Designing a nanobody against a helix-turn-helix protein

An acidic strand lying beside helices that mix hydrophobic and charged side chains poses a chemical problem: a binder must cover the greasy surface without stranding polar groups. That is the site here, on a helix-turn-helix domain-containing protein from Streptomycetaceae. All structures and binding effects below are inferred by computation, not observed.

Target: MPRTQQSPAQFVASGDWPDVELAEDAPPEAVVGLAFVLRLRGELAERSWSARELGRQAGVAHTTINRLLAGEVLPDVATIVRLEVALRIDLYPAGLWAELADKGE

Starting nanobody: QVQLVESGGGLVQPRGSLRLSCAASGFIFEIAIMSWYRQAPGKEREMVSTIGPGTGATNYSDSVKGRFTISRDNAKNTVYLHMNSLKPEDTAVYYCNARFAGRSPWGQGTQVTVSS

Structure prediction before any mutation:
């Protein structure tokens, strides 16, 4: 089973999630997860929506949204799509692969 | 390659205003901690202001608090420093800094001169 599983928050080097610096060895999915959470938090704050309201709008359990925001899990594709459709924004950091691929050189 | 390019510096009268910009490329801007530092002639480089990742928390040195505002535009990969009520003691080269994944690159700096 993968050891770089679905908890981005375990790769924090400093700060208080999600206002953090990730560890240098953080896996690509943790970096994507942090970017996702930062975008989601920003959009919820702008709308003054709770996790429960977002859950109602997107058809996603609010407990799943809370765990996503806390960096405890990564969203699967279905969750990403539902949240993006409900919010009419891009939450997945498209193009990030380019920067992440260059890290390994 | 990581690049931080500052702009917006210049000569300004006391009590005047300037906006500095720092355009970033070559790294994941939205997850980086972004900061402005400055170095006056004969002095050590000092922190001016810091902004956390995303739309994160801001922090200011005591010497600029209430006069300077840091902000970031993650869509444009740019961090700003809005400087108001400028004083001669604000004269310095202003540097942009990013912190991410154990790295801390610097820009080349932009000169701000506040004079009579």
């Amino acid at each position: 089973m993968p050891r770089t599983q679905q908890s981005p928050a375990q790769f924090v080097a400093s700060g208080d999630w999600p206002d953090v610096e990730l560890a240098e060895d953080a896996p690509p999915e943790a970096v994507v997860g942090l970017a996702f959470v930062l975008r989601l938090r920003g959009e919820l704050a702008e709308r003054s929506w709770s996790a429960r309201e977002l859950g109602r709008q997107a058809g996603v359990a609010h407990t799943t949204i809370n765990r996503l925001l806390a960096g405890e899990v990564l969203p699967d594709v279905a969750t990403i799509v539902r949240l993006e459709v409900a919010l009419r924004i891009d939450l997945y950091p498209a193009g990030l692969w380019a920067e992440l691929a260059d890290k390994g050189e | 390659q990581v690049q931080l390019v500052e702009s917006g510096g210049g000569l300004v009268q006391p009590r005047g205003s300037l906006r500095l910009s720092c355009a970033a490329s070559g790294f994941i801007f939205e997850i980086a901690i972004m900061s402005w530092y400055r170095q006056a002639p004969g002095k050590e480089r000092e922190m001016v202001s810091t902004i956390g990742p995303g739309t994160g928390a801001t922090n200011y040195s005591d010497s600029v608090k209430g006069r300077f505002t840091i902000s970031r535009d993650n869509a444009k990969n740019t961090v700003y420093l809005h400087m108001n009520s400028l004083k001669p003691e604000d004269t310095a080269v202003y540097y942009c800094n990013a912190r991410f994944a154990g790295r801390s690159p610097w820009g080349q700096g932009t000169q701000v001169t506040v004079s009579s």

Numbering is sequential along each chain, not by an antibody scheme. Substitutions are always in the binder, and each mutant is compared with the parent, the best design so far.

1. Q: What does G26A+G56I do, adding side chains in CDR1 and CDR2?

A: Predicted binding is essentially unchanged, so the parent stays. Before and after, position 26 only grazes target E99, and position 56 target D19 and R41. Elsewhere, binder I33 gains packing on the strand while F27 loses its backbone hydrogen bond to target E99; such shifts may cancel.

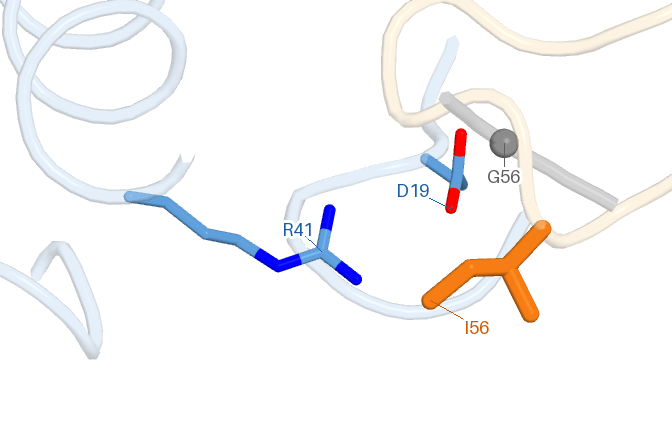
G56I near target D19 and R41, old binder overlaid on the new pose, with the old side chain gray, the new orange and target residues blue. Each close-up shows one of several predicted models, with close polar atoms joined by dashes; the description keeps to bonds found in a majority of the models.

2. Q: How does E30G+R103K, in CDR1 and CDR3, fare?

A: It is predicted to weaken binding, and no reliable pose emerges. Binder E30 packs on target A35 and forms a salt bridge with R39, which glycine cannot do. Binder R103 has no stable contact, so the missing bridge is the likelier cause, though neither substitution is tested alone.

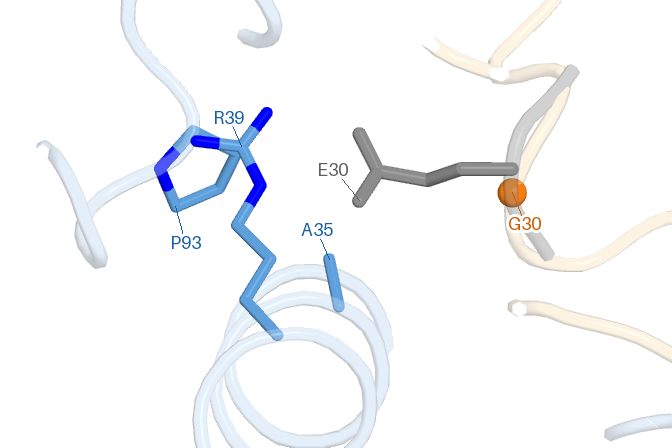
E30G overlaid on the parent's pose, with target A35, R39 and P93.

3. Q: Does a hydroxyl added in CDR3 by F100Y matter?

A: No real change in binding is predicted, and the parent stays. Either ring merely brushes target E21, and the hydroxyl finds no partner.

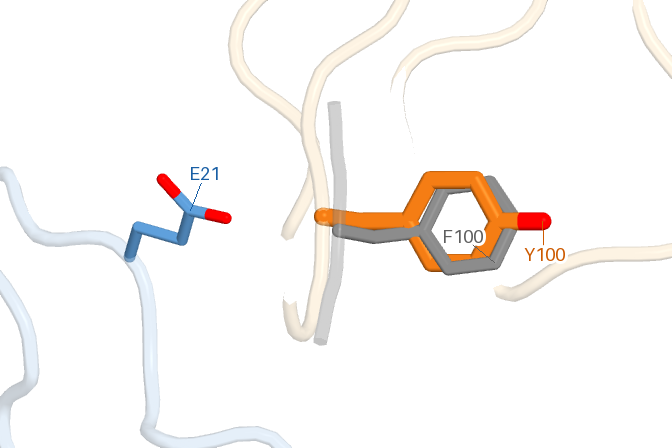
F100Y beside target E21.

4. Q: What happens when P53S puts a small polar residue in CDR2?

A: Weaker binding is predicted. The proline packs on target D19 and L38. Serine keeps L38 and hydrogen-bonds to the backbone of target P18, but gives up the D19 packing. The new bond apparently cannot replace the ring's fit or rigidity.

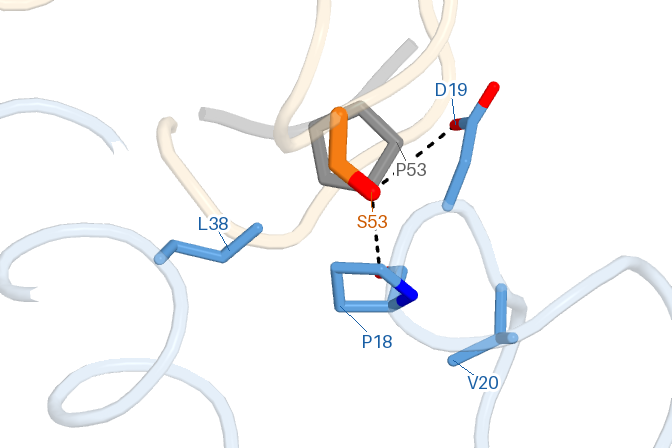
P53S with target P18, D19 and L38.

5. Q: And a long, positive side chain there, P53K?

A: This is predicted to weaken binding greatly. The mutant has no dependable pose to inspect. Lysine might seem a natural partner for target D19, but the spot also borders hydrophobic L38 and probably suits a compact ring better.

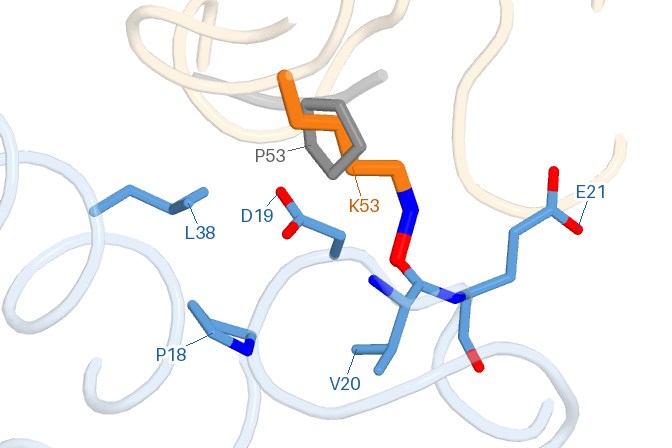
P53K with target D19, E21 and L38.

6. Q: What follows from F27P, exchanging an aromatic residue for proline in CDR1?

A: The substitution is predicted to strengthen binding, and the mutant becomes the parent. A backbone hydrogen bond to target E99 gives way to packing on that residue. Binder I31 gains target L38, and I33 gains V20 and E21, although I28 and E30 lose some helix packing. Proline may hold the loop in a helpful shape.

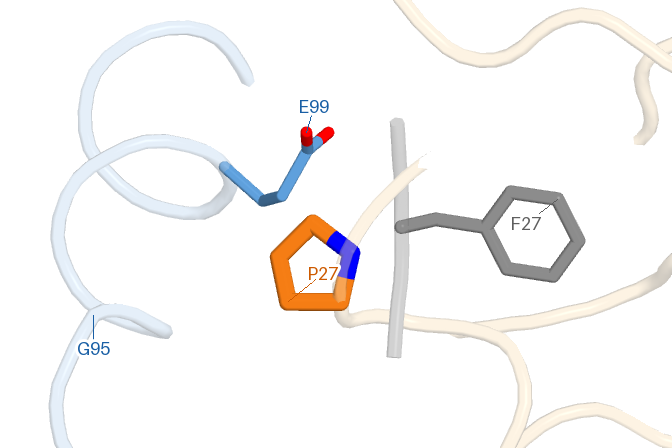
F27P near target G95 and E99, old binder overlaid on the new pose.

7. Q: What comes of a branched side chain in CDR2, G54V?

A: Predicted binding falls sharply. The glycine's backbone hydrogen-bonds to target D19; valine instead packs on P18, D19 and L38. More contact need not help: the loop probably needs a backbone shape that glycine adopts most easily.

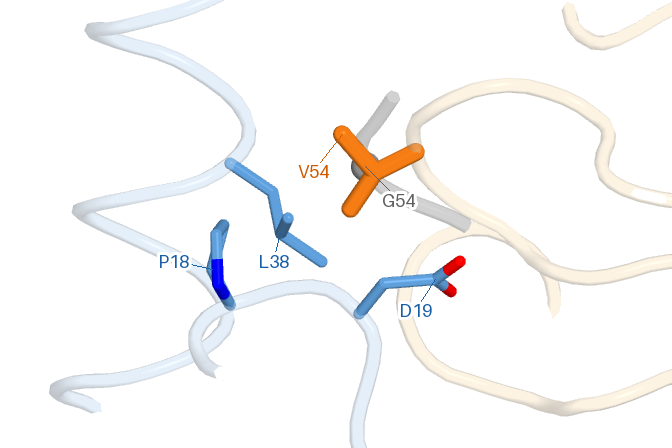
G54V with target P18, D19 and L38.

8. Q: What if R99T+R103T removes both CDR3 arginines?

A: The pair is predicted to weaken binding. Threonine 99 still packs on target E21 but cannot make the salt bridge. Binder position 103 mostly withdraws from target K103, which gains a hydrogen bond from the backbone of binder A101. Lost charge pairing is a plausible cause, though the substitutions are not separated.

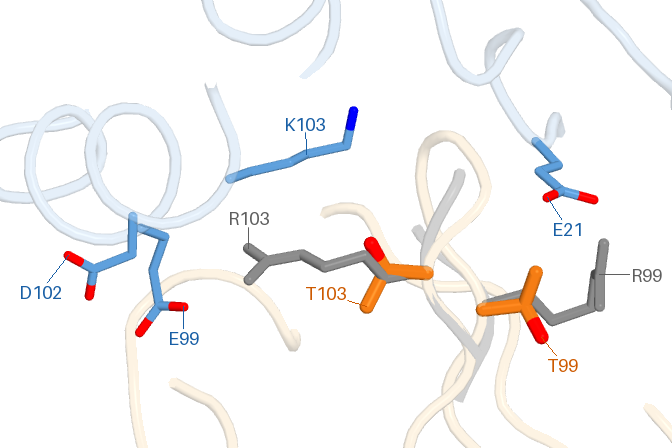
R99T+R103T with target E21, E99 and K103.

9. Q: How does I31M, swapping one hydrophobic CDR1 residue for another, turn out?

A: Much weaker binding is predicted, with no trustworthy pose. The isoleucine rests on target L34, A35 and L38 along a helix. Methionine is longer, unbranched and more flexible, which suggests that shape matters here as well as hydrophobicity.

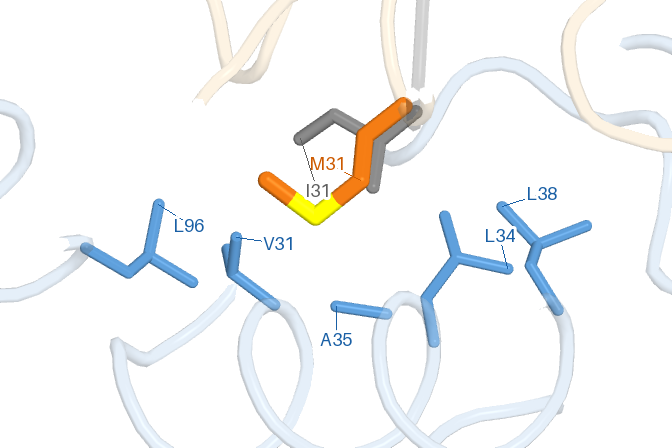
I31M with target L34, A35 and L38.

10. Q: What is the effect of P53L+G102S, in CDR2 and CDR3?

A: Together they are predicted to weaken binding severely. Leucine retains the packing on target D19 and L38, and serine adds packing on E24. Yet binder G54 and T55 both lose their backbone hydrogen bonds to D19. Removing proline may reshape CDR2, although G102S could contribute.

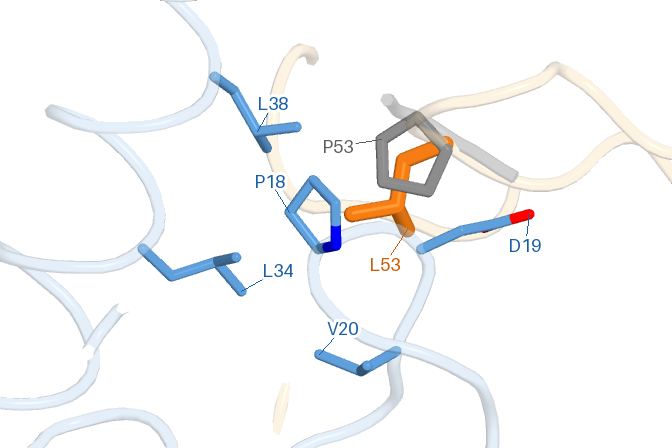
P53L with target D19, L34 and L38.

11. Q: Where does I28H, a polar ring in CDR1, lead?

A: It leads to a large predicted loss of binding and an unresolved pose. The isoleucine packs on target E99, and in the starting design also on L96 and L100. Histidine presumably fits this partly greasy helix surface poorly.

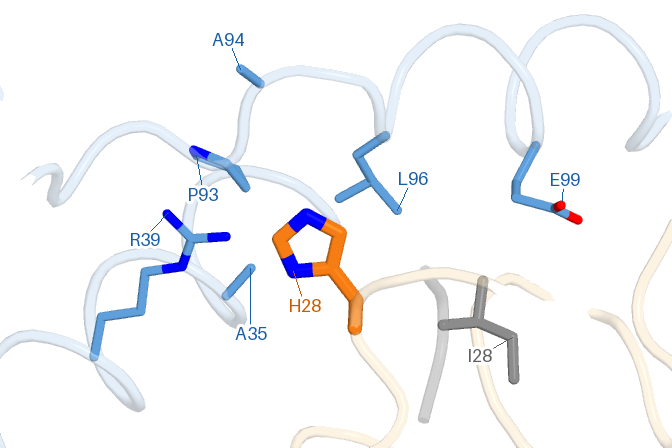
I28H overlaid on the parent's pose, with target L96 and E99.

12. Q: What does G52I, adding bulk in CDR2, bring?

A: It is predicted to weaken binding. Isoleucine packs on target D19, which glycine hardly reaches, but binder P53 loses D19, I31 loses L38 and I33 loses V20. Despite new contacts elsewhere, a branched hydrocarbon may be an awkward neighbour for the aspartate.

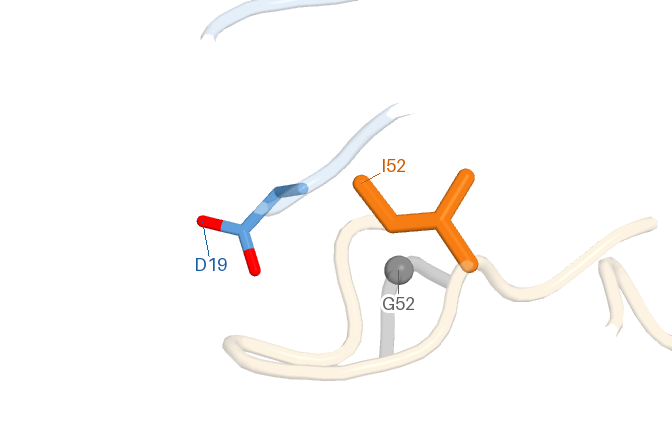
G52I beside target D19.

13. Q: How about G52Q+A101L, in CDR2 and CDR3?

A: Stronger binding is predicted, and this becomes the parent. Glutamine packs on target D19, as does binder T55. Leucine packs on target L22 and V31, which alanine only skims. Binder I31 loses L38 and I33 leaves the strand. A polar group near the acid and a leucine on hydrophobic ground both make sense, but neither can claim the credit alone.

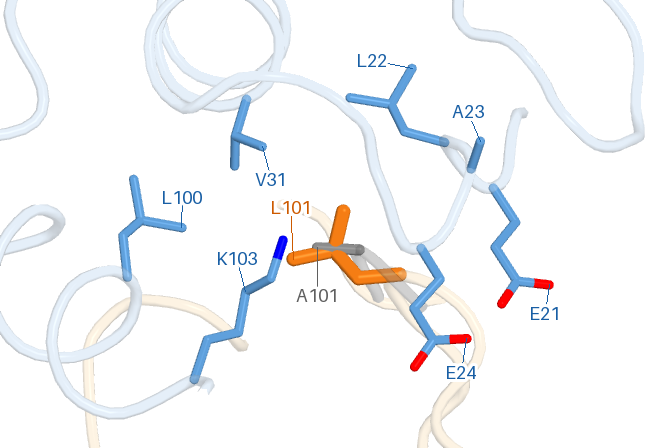
A101L with target L22, V31 and nearby residues.

14. Q: What results from P53K+L101S, making both positions polar?

A: Predicted binding drops steeply. Lysine packs on target L38, as proline does. Serine trades the L22 and V31 packing for a hydrogen bond to the backbone of target A23, and binder G102 loses its backbone bond to E21. Since P53K alone is already very costly in the starting design, the serine's share is unclear.

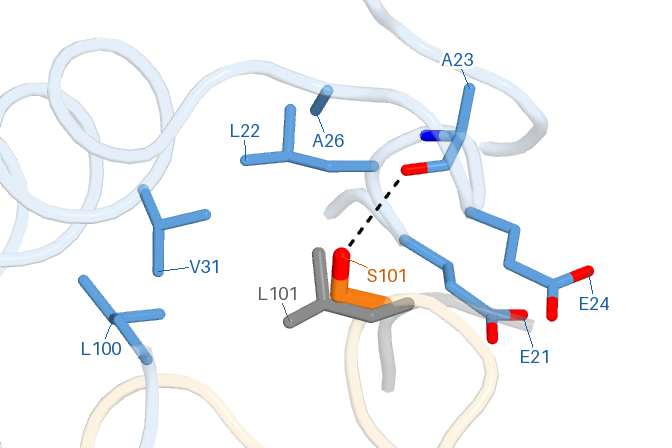
L101S with target L22, A23 and V31.

15. Q: Does G26S, a small polar addition in CDR1, change anything?

A: It is predicted to strengthen binding and is carried into the parent. Serine, like glycine, only grazes target E99, so the contacts do not explain the gain.

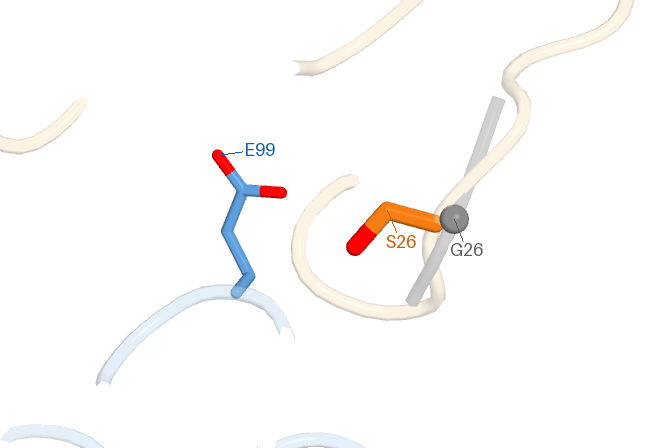
G26S near target E99.

16. Q: What happens when E30Y+T55D removes an acid from CDR1 and adds one to CDR2?

A: The mutant is predicted to weaken binding drastically. The pose shifts, and tyrosine exchanges the salt bridge to target R39 for broad packing and hydrogen bonds to the backbone of target D90 and Y92. Binder T55 packs on target P18 and D19 and hydrogen-bonds to D19 through backbone and side chain; aspartate instead sets a like charge near D19. Repulsion and the lost bridge may both count.

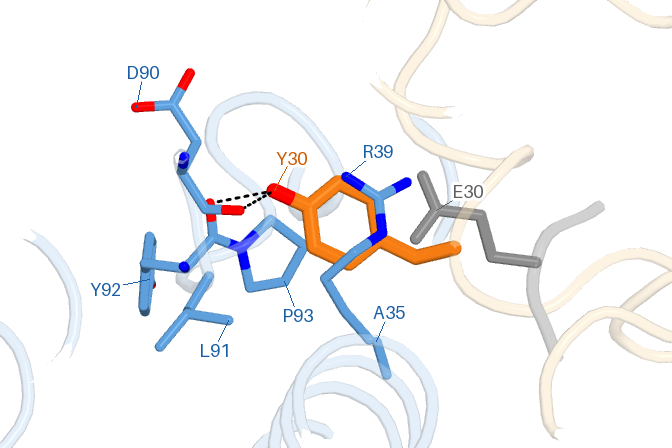
E30Y with target A35, R39, D90 and Y92.

17. Q: What about a polar side chain in CDR2, G54N?

A: A major weakening is predicted. Asparagine packs on target D19 and L38, but the backbone hydrogen bonds to D19 from binder positions 54 and 55 disappear. As with valine, a side chain here seems to disturb the loop.

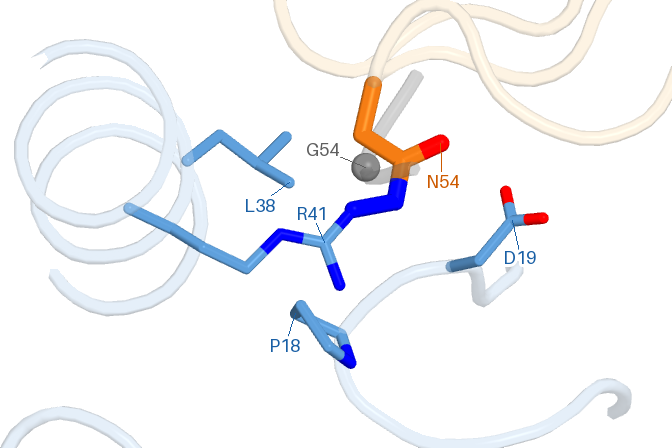
G54N with target P18, D19 and L38.

18. Q: How do the neighbouring CDR2 substitutions P53I+G54S fare?

A: They are predicted to weaken binding greatly. Isoleucine gives up proline's packing on target L38 and finds no lasting contact. Serine hydrogen-bonds to target D19 and R41 and touches L38, but binder Q52 loses its D19 packing and T55 its backbone bond to D19. Either substitution could be distorting the loop.

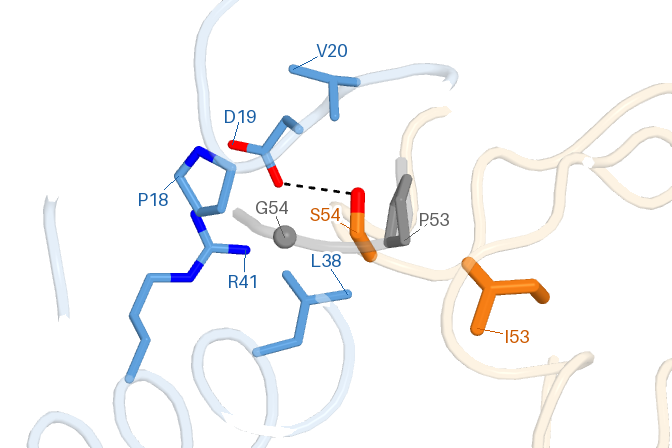
P53I+G54S with target D19, L38 and R41.

The best design overall is mutant 15, carrying G26S+F27P+G52Q+A101L. It is predicted to bind far more strongly than the starting nanobody, with a confidently modelled interface.

Final nanobody: QVQLVESGGGLVQPRGSLRLSCAASSPIFEIAIMSWYRQAPGKEREMVSTIQPGTGATNYSDSVKGRFTISRDNAKNTVYLHMNSLKPEDTAVYYCNARFLGRSPWGQGTQVTVSS

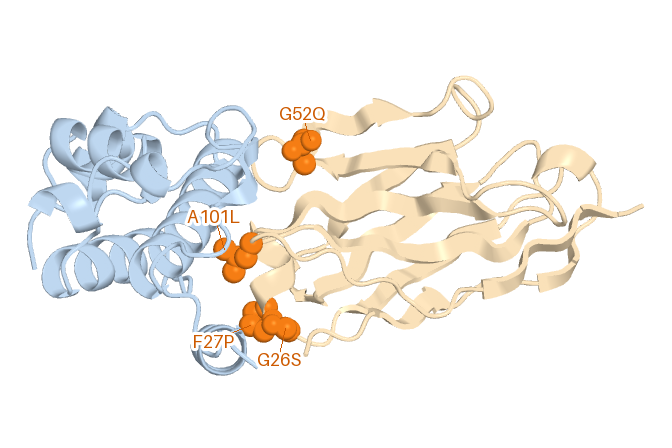
The final complex, target pale blue and binder pale orange, with side chains that differ from the start as orange spheres.

On the target's strand, the predictions favor a CDR2 that holds D19 through hydrogen bonds from binder G54 and T55, with Q52 alongside and P53 resting on target L38. In CDR3 they favor R99 pairing with target E21, backbone bonds to E21 from L101 and G102, and the leucine covering target L22 and V31.

On the helices, they favor branched hydrophobic side chains: binder I31 on target L34 and A35, and I28 on L96 and E99. Binder P27 packs on target G95 and L96, while acidic E30 pairs with target R39 and basic R103 with E99. Serine is preferred at binder position 26, for no evident reason.

The predictions argue against replacing binder P53, G54, I28 or I31, and against isoleucine at 52. Less certainly, since these changes come only in pairs, they discourage breaking the salt bridges or placing an acid beside target D19. Extra contacts tend not to pay when they cost the backbone hydrogen bonds to that strand.